The target is a Laminin G domain protein from Strongyloidea, a group of parasitic nematodes; the sequence shown may be only one domain of it.

Target sequence: MHFSGLSYLEFKNEEHMNQITGDSLNMEINFKLSNSTGDDGLPKTQLLAFSGENGISGDFFRLLITQDREIQVMMNLGSGLVSLTHPSKLITSRWTRVEIVRKRRQVTLSVNDATPITTIAPGDSEQLNVYKGLFIGGMPPDSQHLDGFRGCIESIALGTVLLDHPKQATNAINIQDCDL

The binder is an antibody Fv, a heavy and a light variable domain, whose residues carry the prefixes H: and L:. Residues without a prefix belong to the target. Numbering runs sequentially along each chain shown and follows no antibody scheme.

Starting design: VH: DVQLQESGPSLVKPSQTLSLTCSVTGDSIDDEFDSWIRKFPGNRLEYMGYVFGEGNTDYNPSLKSRISITRDTSKNQYYLDLNSVTTEDTATYYCANYQLQYWGQGTLVTVSA VL: DIVLTQSPATLSVTPGNSVSLSCRASQSLGGNLHWYQQKSHESPRLLIKFTKYLLSGIPSRFSGSGSGTDFTLSINSVETEDFGMYFCQQGFVTLFTFGGGTKLEIK

Predicted complex (target, then binder):
Amino acid sequence: MHFSGLSYLEFKNEEHMNQITGDSLNMEINFKLSNSTGDDGLPKTQLLAFSGENGISGDFFRLLITQDREIQVMMNLGSGLVSLTHPSKLITSRWTRVEIVRKRRQVTLSVNDATPITTIAPGDSEQLNVYKGLFIGGMPPDSQHLDGFRGCIESIALGTVLLDHPKQATNAINIQDCDL
Amino acid sequence: DVQLQESGPSLVKPSQTLSLTCSVTGDSIDDEFDSWIRKFPGNRLEYMGYVFGEGNTDYNPSLKSRISITRDTSKNQYYLDLNSVTTEDTATYYCANYQLQYWGQGTLVTVSA
Amino acid sequence: DIVLTQSPATLSVTPGNSVSLSCRASQSLGGNLHWYQQKSHESPRLLIKFTKYLLSGIPSRFSGSGSGTDFTLSINSVETEDFGMYFCQQGFVTLFTFGGGTKLEIK
Repeated sequence: MHFSGLSYLEFKNEEHMNQITGDSLNMEINFKLSNSTGDDGLPKTQLLAFSGENGISGDFFRLLITQDREIQVMMNLGSGLVSLTHPSKLITSRWTRVEIVRKRRQVTLSVNDATPITTIAPGDSEQLNVYKGLFIGGMPPDSQHLDGFRGCIESIALGTVLLDHPKQATNAINIQDCDL
Repeated sequence: DVQLQESGPSLVKPSQTLSLTCSVTGDSIDDEFDSWIRKFPGNRLEYMGYVFGEGNTDYNPSLKSRISITRDTSKNQYYLDLNSVTTEDTATYYCANYQLQYWGQGTLVTVSA
Repeated sequence: DIVLTQSPATLSVTPGNSVSLSCRASQSLGGNLHWYQQKSHESPRLLIKFTKYLLSGIPSRFSGSGSGTDFTLSINSVETEDFGMYFCQQGFVTLFTFGGGTKLEIK
């Protein structure tokens, strides 16, 4: 699935949302970054995944590529912010596997075969309460302040569900086939 | 080439409010945790807290009744207010990003009558 | 609440020799331990993140190791520019804490 920077998938079905809500999350995303710079030639932060009830002001989950080509996951379970940035640099035009595992308050981020990194969410909250949907690769223009992902996403594994085709999404915007 | 720079008074009287500004260039503060750290005489470092997004804050429990960290994204600046200071608040104050990779130069603030 | 204990407090070394600096945590950090250098009149400089990942531009004579509660910063063949303070910092629990530091000085 090719993402142009103006592309996104939206998943609203209970089947998909049940895989990310609650006391655990296991997401694996396989993608190839094509360009880390914007139209002005400057490095840009790119959105890979987002789910949140009121942007970042409540419970949310956000996965992005930083300007420095590192993977960052952020979330709030209700008791404060978690942020992990894996020190591995992404290489454009190469496939990258990213895995996020949360078990209650403990969050682990893995990039390819590099050593996983771990943190623990603050406070006592252990549930991710997100119900409005899951966005992949971007969001609608009126909701997005970060650049959309530019590259190819081969698959997203959400717990027991594998997402590898735009027909599985509630909405698929500006998605094309990638060269395999 | 992200750069941070602290500014504010170098001398504050006991019981007053210490107010500092961090000015950031080379990147936007919109998506960074905007942190304050201080270093006491004797080389002890203390993480004071951060601000993120539209008012998400978390403060060191030892400071929670006295500290406020705020930001102005239109100026690309964030601020530290520490109320009711004592001589024990004498320290070099640093601003930094969340990963503590980019630090300001530090500003020494002395609390003295 | 995570206490980081650095030892020794001061380490005197002749340039060319190798040293190891210790940081011990009051609980397991899951590898979320970072090392900083601070020279006189400078801001702290991040050297190593997540136990062993050397930042770009940091000389390869620096390395990090450890797990759980015990972490080590090693400097192979100390150079005169390496003298100063070294701090560890935990990132496992938000509201980070720092160790008390180790002063590396010329013998």

Structures and outcomes alike are computed, the outcomes being judged from the modelled interface; nothing here is measured.

In the starting model, both chains lie across a face built mainly of strands. The heavy chain brings charge at its first CDR, where H:Asp27 hydrogen-bonds to Gln67 and H:Asp31 forms a salt bridge with Arg62. Beside them, H:Phe33 and H:Phe52 cover a greasy patch around Met74 and Leu81, while H:Tyr98 rests on Ser83 and H:Gln99 hydrogen-bonds to Thr85. On the light chain, L:Phe50 sits among Leu84, Pro87 and Ile117, and L:Lys49 pairs with Glu70. L:Asn32 reaches the backbone of Thr118. L:Gly91 and L:Phe92 run along the strand from Thr118 to Ile120 with backbone hydrogen bonds, and the ring of L:Phe92 lies over all three residues. This design is the first template.

### Step 1: H:Y98L/L:F92V

After H:Y98L/L:F92V, the binder likely binds much more loosely, and the template stays. Both mutations fall in third CDRs. In the template, H:Tyr98 rests on Ser83, and L:Phe92 covers Thr118, Thr119 and Ile120 while its backbone bonds to Thr119 and Ile120. Neither replacement has a dependable position in the model. Both new side chains are smaller, so lost contact area is a plausible cause, but the pair cannot be separated here.

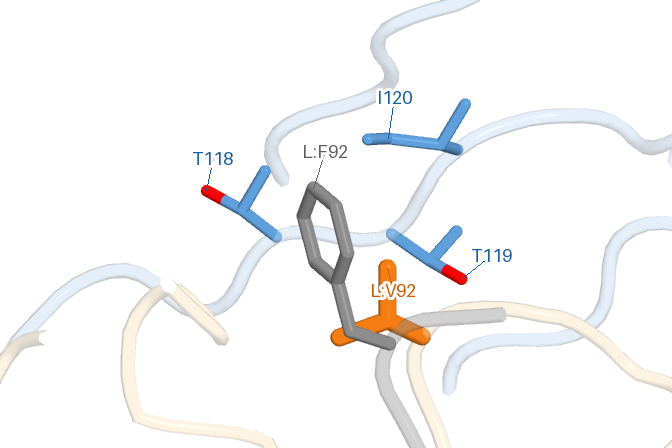
L:F92V beside target residues Thr118, Thr119 and Ile120, with the old side chain in gray, the new one in orange and the target in blue. Here and below, any dashes link polar atoms that lie close in one sampled model; the description keeps to bonds found in a majority of the models.

### Step 2: H:F52V/L:K52Y/L:F92T

Relative to the template, H:F52V/L:K52Y/L:F92T is predicted to make a far poorer binder of the target, so the template is kept. H:Phe52, in the second heavy CDR, lies against Ile56, Met74 and Leu81. L:Lys52, in the second light CDR, hydrogen-bonds to Thr115, and L:Phe92 covers the Thr118 to Ile120 strand. None of the three new side chains can be placed with confidence. Two aromatic rings give way to smaller groups, which probably weakens the hydrophobic contact, though no single mutation can be blamed.

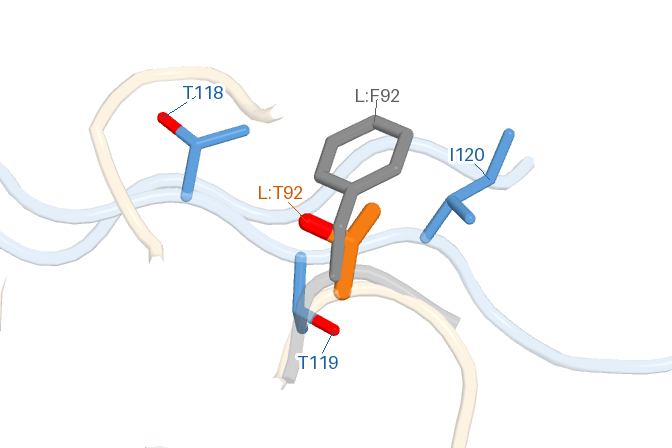
L:F92T laid onto the earlier design's pose, near target residues Thr118, Thr119 and Ile120.

### Step 3: H:Y50F/L:G91A

If you make H:Y50F/L:G91A in this binder, binding to the target is predicted to go down sharply; the template does not change. H:Tyr50, in the second heavy CDR, has only marginal contact with Leu81, and the phenylalanine settles against that leucine more fully. L:Gly91, in the third light CDR, gives a backbone hydrogen bond to Thr119, and with alanine only a faint contact remains. The lost hydrogen bond may outweigh the added hydrophobic contact, but the two mutations are not tested apart.

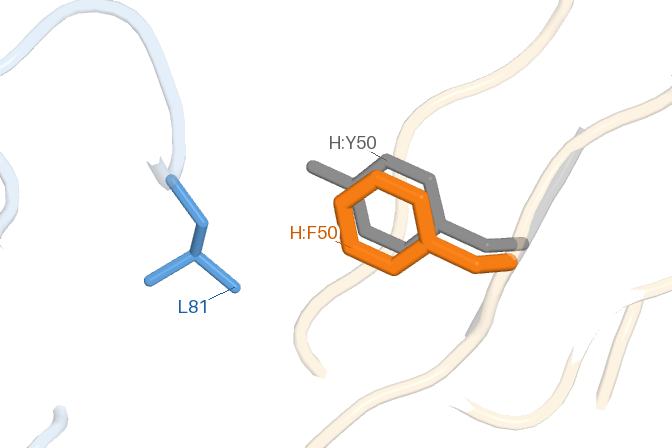
H:Y50F beside target residue Leu81.

### Step 4: L:N32K

Per the run, L:N32K appears to compromise predicted binding severely, and the template stands. The mutation is made alone, in the first light CDR. The side chain of L:Asn32 hydrogen-bonds to the backbone of Thr118, whereas the lysine finds no reliable place in the model. Lysine is longer and positively charged, and it probably cannot stand in for a compact, neutral amide at this spot.

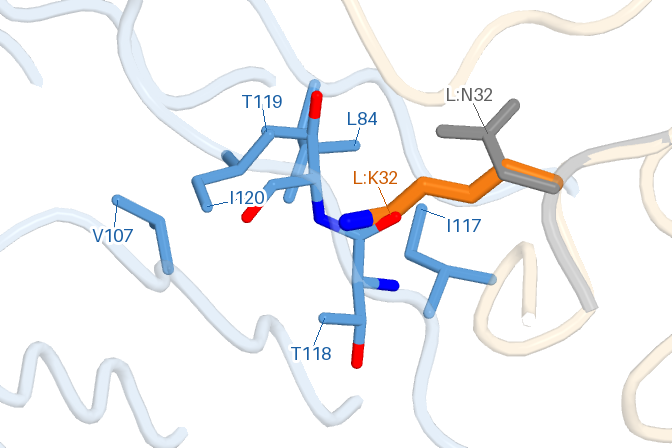
L:N32K laid onto the earlier design's pose, near target residues Leu84, Ile117 and Thr118.

### Step 5: L:T94M

After L:T94M, the binder likely binds about as before, and the template is retained. L:Thr94 lies near the end of the third light CDR, where it only grazes Leu81 and Pro122. The methionine makes no lasting contact with the target. Elsewhere, H:Gln99 gains a hydrogen bond to Ser83. Since the threonine contributes little in this model, there is probably little to lose by replacing it.

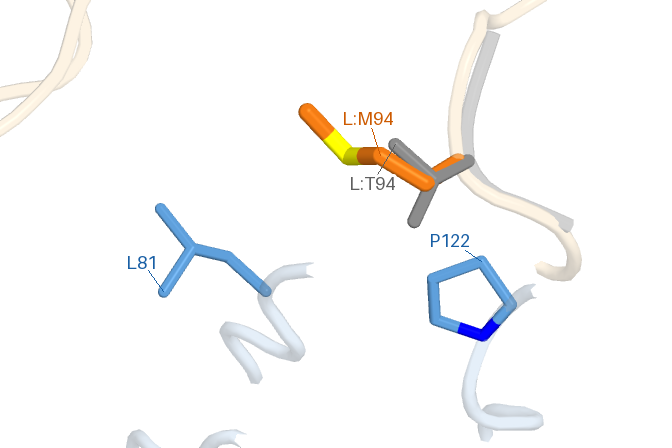
L:T94M near target residues Leu81 and Pro122.

### Step 6: L:G91R/L:F92S

Relative to the template, L:G91R/L:F92S is expected to make a far poorer binder of the target, and the template holds. These neighbours in the third light CDR both touch the Thr118 to Ile120 strand: L:Gly91 through a backbone hydrogen bond to Thr119, L:Phe92 through its ring and its own backbone. Neither arginine nor serine has a trustworthy position in the model. A large charged group arrives just as the hydrophobic ring disappears, and either change could plausibly do the harm.

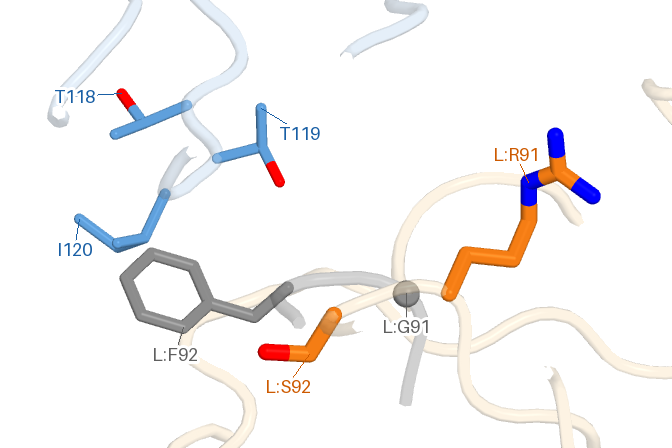
L:G91R and L:F92S near target residues Thr118, Thr119 and Ile120.

### Step 7: L:G31L

If you make L:G31L in this binder, binding to the target is predicted to go up, and the mutant becomes the new template. L:Gly31 is in the first light CDR and has no steady contact with the target. The leucine that replaces it lies against Thr115. The likely benefit is hydrophobic contact at a place where glycine has no side chain to offer.

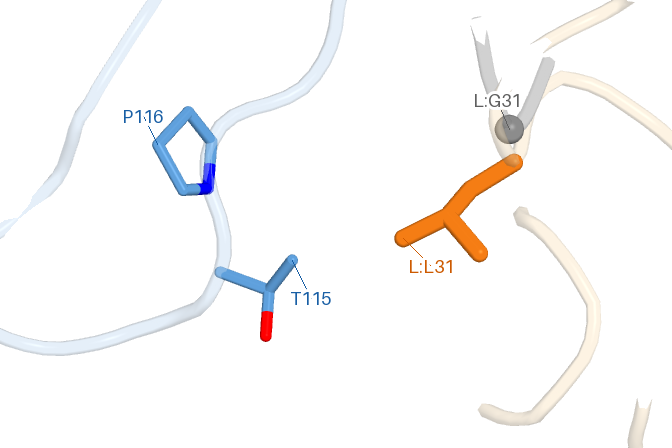
L:G31L beside target residues Thr115 and Pro116.

### Step 8: H:Y98N/L:G30Y

Per the run, H:Y98N/L:G30Y appears to boost predicted binding, and the double mutant is carried forward as the template. H:Tyr98 gives up its place on Ser83, and the asparagine makes only slight contact with Asp68. In the first light CDR, L:Gly30 touches nothing steadily, while the tyrosine hydrogen-bonds to Gln106 and lies against Gln106 and Thr118.

Other contacts shift as well. H:Asp31 exchanges its salt bridge with Arg62 for a backbone hydrogen bond, and H:Phe33 leaves Met74. H:Gln99 gains a bond to Ser83, and L:Val93 now meets Pro122. The new tyrosine contacts are the most visible gain, but the pair is not separated.

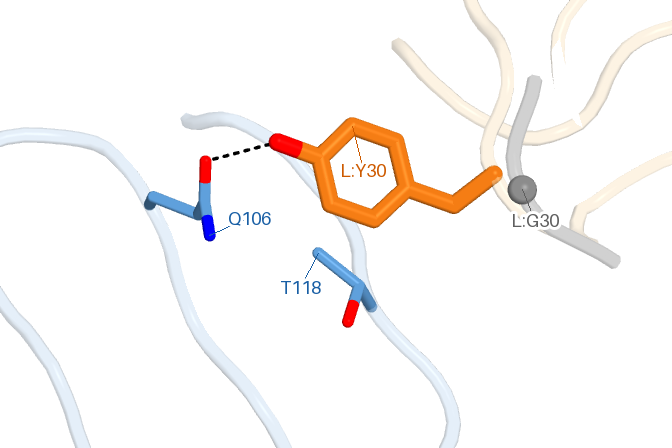
L:G30Y beside target residues Gln106 and Thr118.

### Step 9: L:F92L

After L:F92L, the binder likely binds much as before, so the template is unchanged. The leucine keeps the backbone hydrogen bonds to Thr119 and Ile120 and still lies against both residues; only the contact with Thr118 goes. Leucine is smaller than phenylalanine but still sizeable and hydrophobic, which is probably enough here.

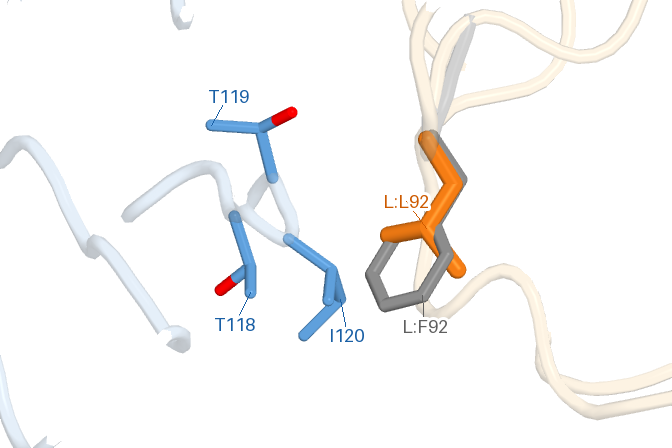
L:F92L near target residues Thr118, Thr119 and Ile120.

### Step 10: L:F50W

Relative to the template, L:F50W is predicted to make a far poorer binder of the target, and the template remains. In the second light CDR, the tryptophan keeps the phenylalanine's contacts with Leu84, Pro87 and Ile117 and adds a hydrogen bond to the backbone of Thr85. The heavy chain regains the salt bridge from H:Asp31 to Arg62 in place of its backbone bond, and H:Gln99 bonds to Thr85. Against this, L:Asn32 loses its hydrogen bond to the backbone of Thr118, and L:Phe92 no longer touches Thr118. The larger side chain may disturb its neighbours, at a cost that the local gains do not repay.

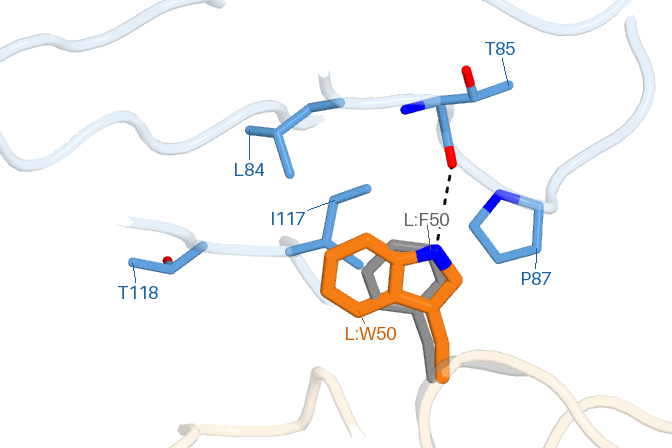
L:F50W among target residues Leu84, Thr85, Pro87, Ile117 and Thr118.

### Step 11: H:Q99E/L:F92L

If you make H:Q99E/L:F92L in this binder, binding to the target is predicted to go down, and the template stays. H:Gln99, in the third heavy CDR, hydrogen-bonds to Ser83; the glutamate bonds to both Ser83 and Thr85. L:Leu92 again loses only Thr118. Because L:F92L alone leaves this same template about level, suspicion falls on H:Q99E. The contacts themselves do not explain the loss, though a new negative charge with no basic partner in view may be unfavourable.

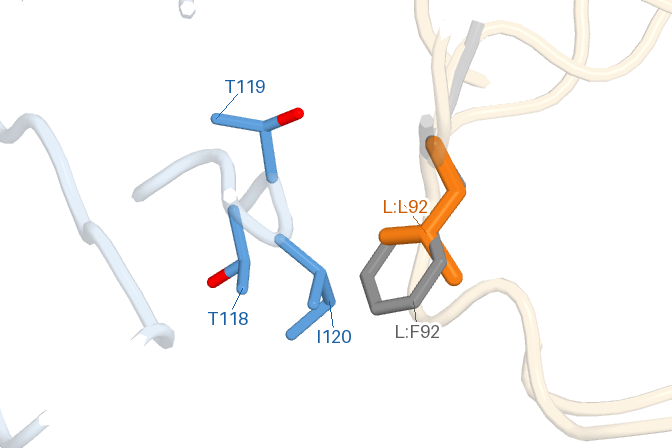
L:F92L, the light-chain mutation of this pair, near target residues Thr118, Thr119 and Ile120.

### Step 12: H:D31N/H:F33I/H:G55D

Per the run, H:D31N/H:F33I/H:G55D appears to boost predicted binding, and the triple mutant becomes the template. In the first heavy CDR, H:Asp31 holds Arg62 only through its backbone. The asparagine bonds to Arg62 and to the backbone of Gln144, and also touches Leu146. H:Phe33 rests on Leu81 and Ser83, while the isoleucine rests on Met74 and Leu81. In the second heavy CDR, H:Gly55 has no steady contact, but the aspartate hydrogen-bonds to Ser57 and lies against it.

H:Asp30 also gains a bond to His145 and H:Asn56 one to Asn76, while H:Gln99 loses Ser83. Added polar contacts probably help, but the credit cannot be divided among the three mutations.

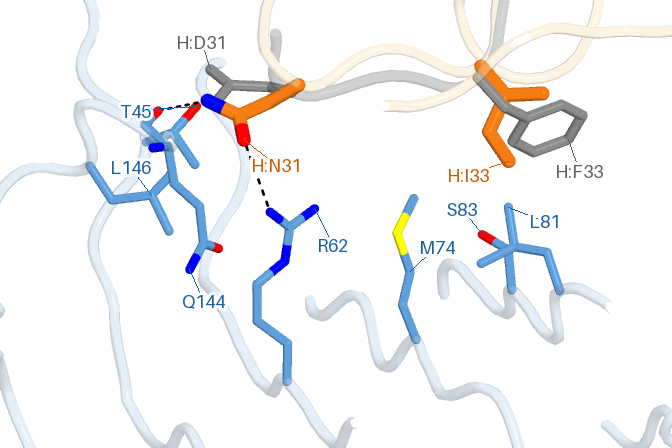
H:D31N and H:F33I near target residues Arg62, Met74, Leu81, Gln144 and Leu146.

### Step 13: H:D55T/L:F50I/L:F92W

After H:D55T/L:F50I/L:F92W, the binder likely binds about as before, and the template is kept. H:Thr55 preserves both the hydrogen bond and the contact with Ser57. L:Ile50 stays on Pro87 and Ile117 but leaves Leu84. L:Trp92 retains every contact of the phenylalanine. L:Tyr30, however, loses its hydrogen bond to Gln106 and its contact with Thr118. Most of the interface survives, which fits a level result, although small gains and losses could be cancelling.

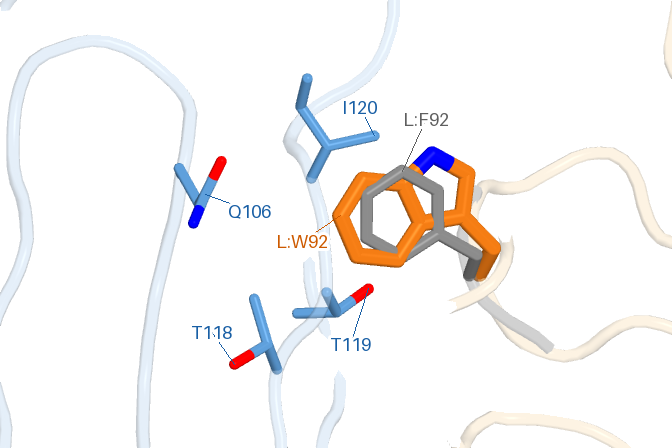
L:F92W near target residues Gln106, Thr118, Thr119 and Ile120.

### Step 14: H:D55S/L:F92L/L:T94I

Relative to the template, H:D55S/L:F92L/L:T94I is predicted to make an equivalent binder of the target, and the template does not move. H:Ser55 keeps the hydrogen bond to Ser57. L:Leu92 keeps its backbone bonds and its contacts with Thr119 and Ile120, losing Thr118 once more. In this template, L:Thr94 hydrogen-bonds to the backbone of Leu81, and the isoleucine lies against that leucine instead. One polar contact is exchanged for a hydrophobic one, which may be why the balance holds.

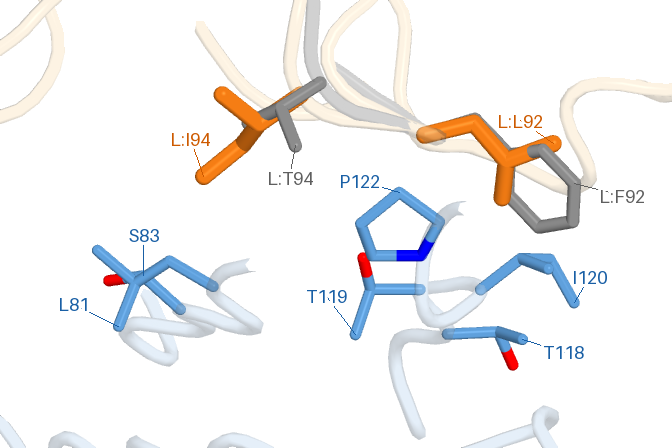
L:F92L and L:T94I near target residues Leu81, Thr118, Thr119 and Ile120.

### Step 15: L:K52Y/L:F92G

If you make L:K52Y/L:F92G in this binder, binding to the target is predicted to go down, and the template is retained. L:Lys52 only brushes Thr115, whereas the tyrosine bonds to it and lies against it. L:Gly92 keeps the backbone bond to Thr119 but loses the one to Ile120 and all the ring's contacts.

There are scattered gains: H:Gln99 bonds to Ser83, H:Tyr102 to Asp68, and L:Tyr30 meets Ile120. But H:Tyr50 loses its bond to the backbone of Leu81, L:Leu31 leaves Thr115 and L:Val93 leaves Pro122. The missing side chain at L:92 is a likely contributor, though L:K52Y is not excluded.

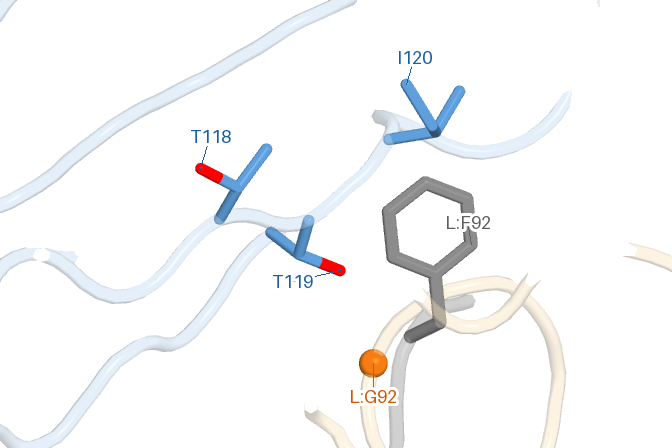
L:F92G near target residues Thr118, Thr119 and Ile120.

### The final design

The best design overall is the template set at step 12, which carries L:G31L, H:Y98N, L:G30Y, H:D31N, H:F33I and H:G55D. It is predicted to bind far better than the starting design.

Final design: VH: DVQLQESGPSLVKPSQTLSLTCSVTGDSIDNEIDSWIRKFPGNRLEYMGYVFGEDNTDYNPSLKSRISITRDTSKNQYYLDLNSVTTEDTATYYCANNQLQYWGQGTLVTVSA VL: DIVLTQSPATLSVTPGNSVSLSCRASQSLYLNLHWYQQKSHESPRLLIKFTKYLLSGIPSRFSGSGSGTDFTLSINSVETEDFGMYFCQQGFVTLFTFGGGTKLEIK

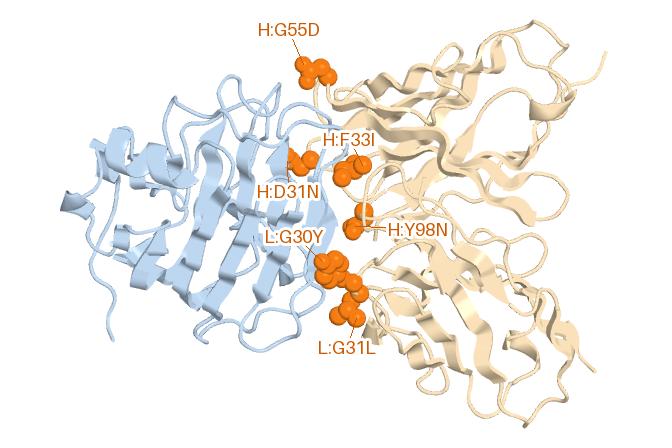
The whole final complex, with the target in pale blue, the binder in pale orange and the side chains that differ from the start as orange spheres.

### What this target wants from a binder

The predictions favor a light chain that lies along the strand from Thr118 to Ile120. L:92 wants a large hydrophobic side chain: phenylalanine, leucine and tryptophan all appear in designs that hold level, while valine, threonine, serine and glycine appear only in losing combinations. L:32 favors asparagine, and lysine there is to be avoided. L:91 is best left as glycine, with some doubt, since alanine and arginine were each tried alongside another mutation. At L:50, phenylalanine suits the pocket of Leu84, Pro87 and Ile117; tryptophan is predicted to be harmful, while isoleucine is tolerated within a level combination.

The first light CDR rewards filling empty space. Leucine at L:31 helps by itself, and tyrosine at L:30 is promising but arrived with H:Y98N. L:94 accepts threonine, methionine or isoleucine.

On the heavy chain, the predictions favor hydrophobic side chains at H:33 and H:52 over Met74 and Leu81, and polar ones at H:31, near Arg62 and Gln144, and at H:55, near Ser57. Aspartate, threonine and serine perform alike at H:55 within their combinations. H:99 is better kept neutral, as glutamate is the likely cause of one loss. Above all, the predictions advise against shrinking the side chain at L:92, charging L:32 or enlarging L:50.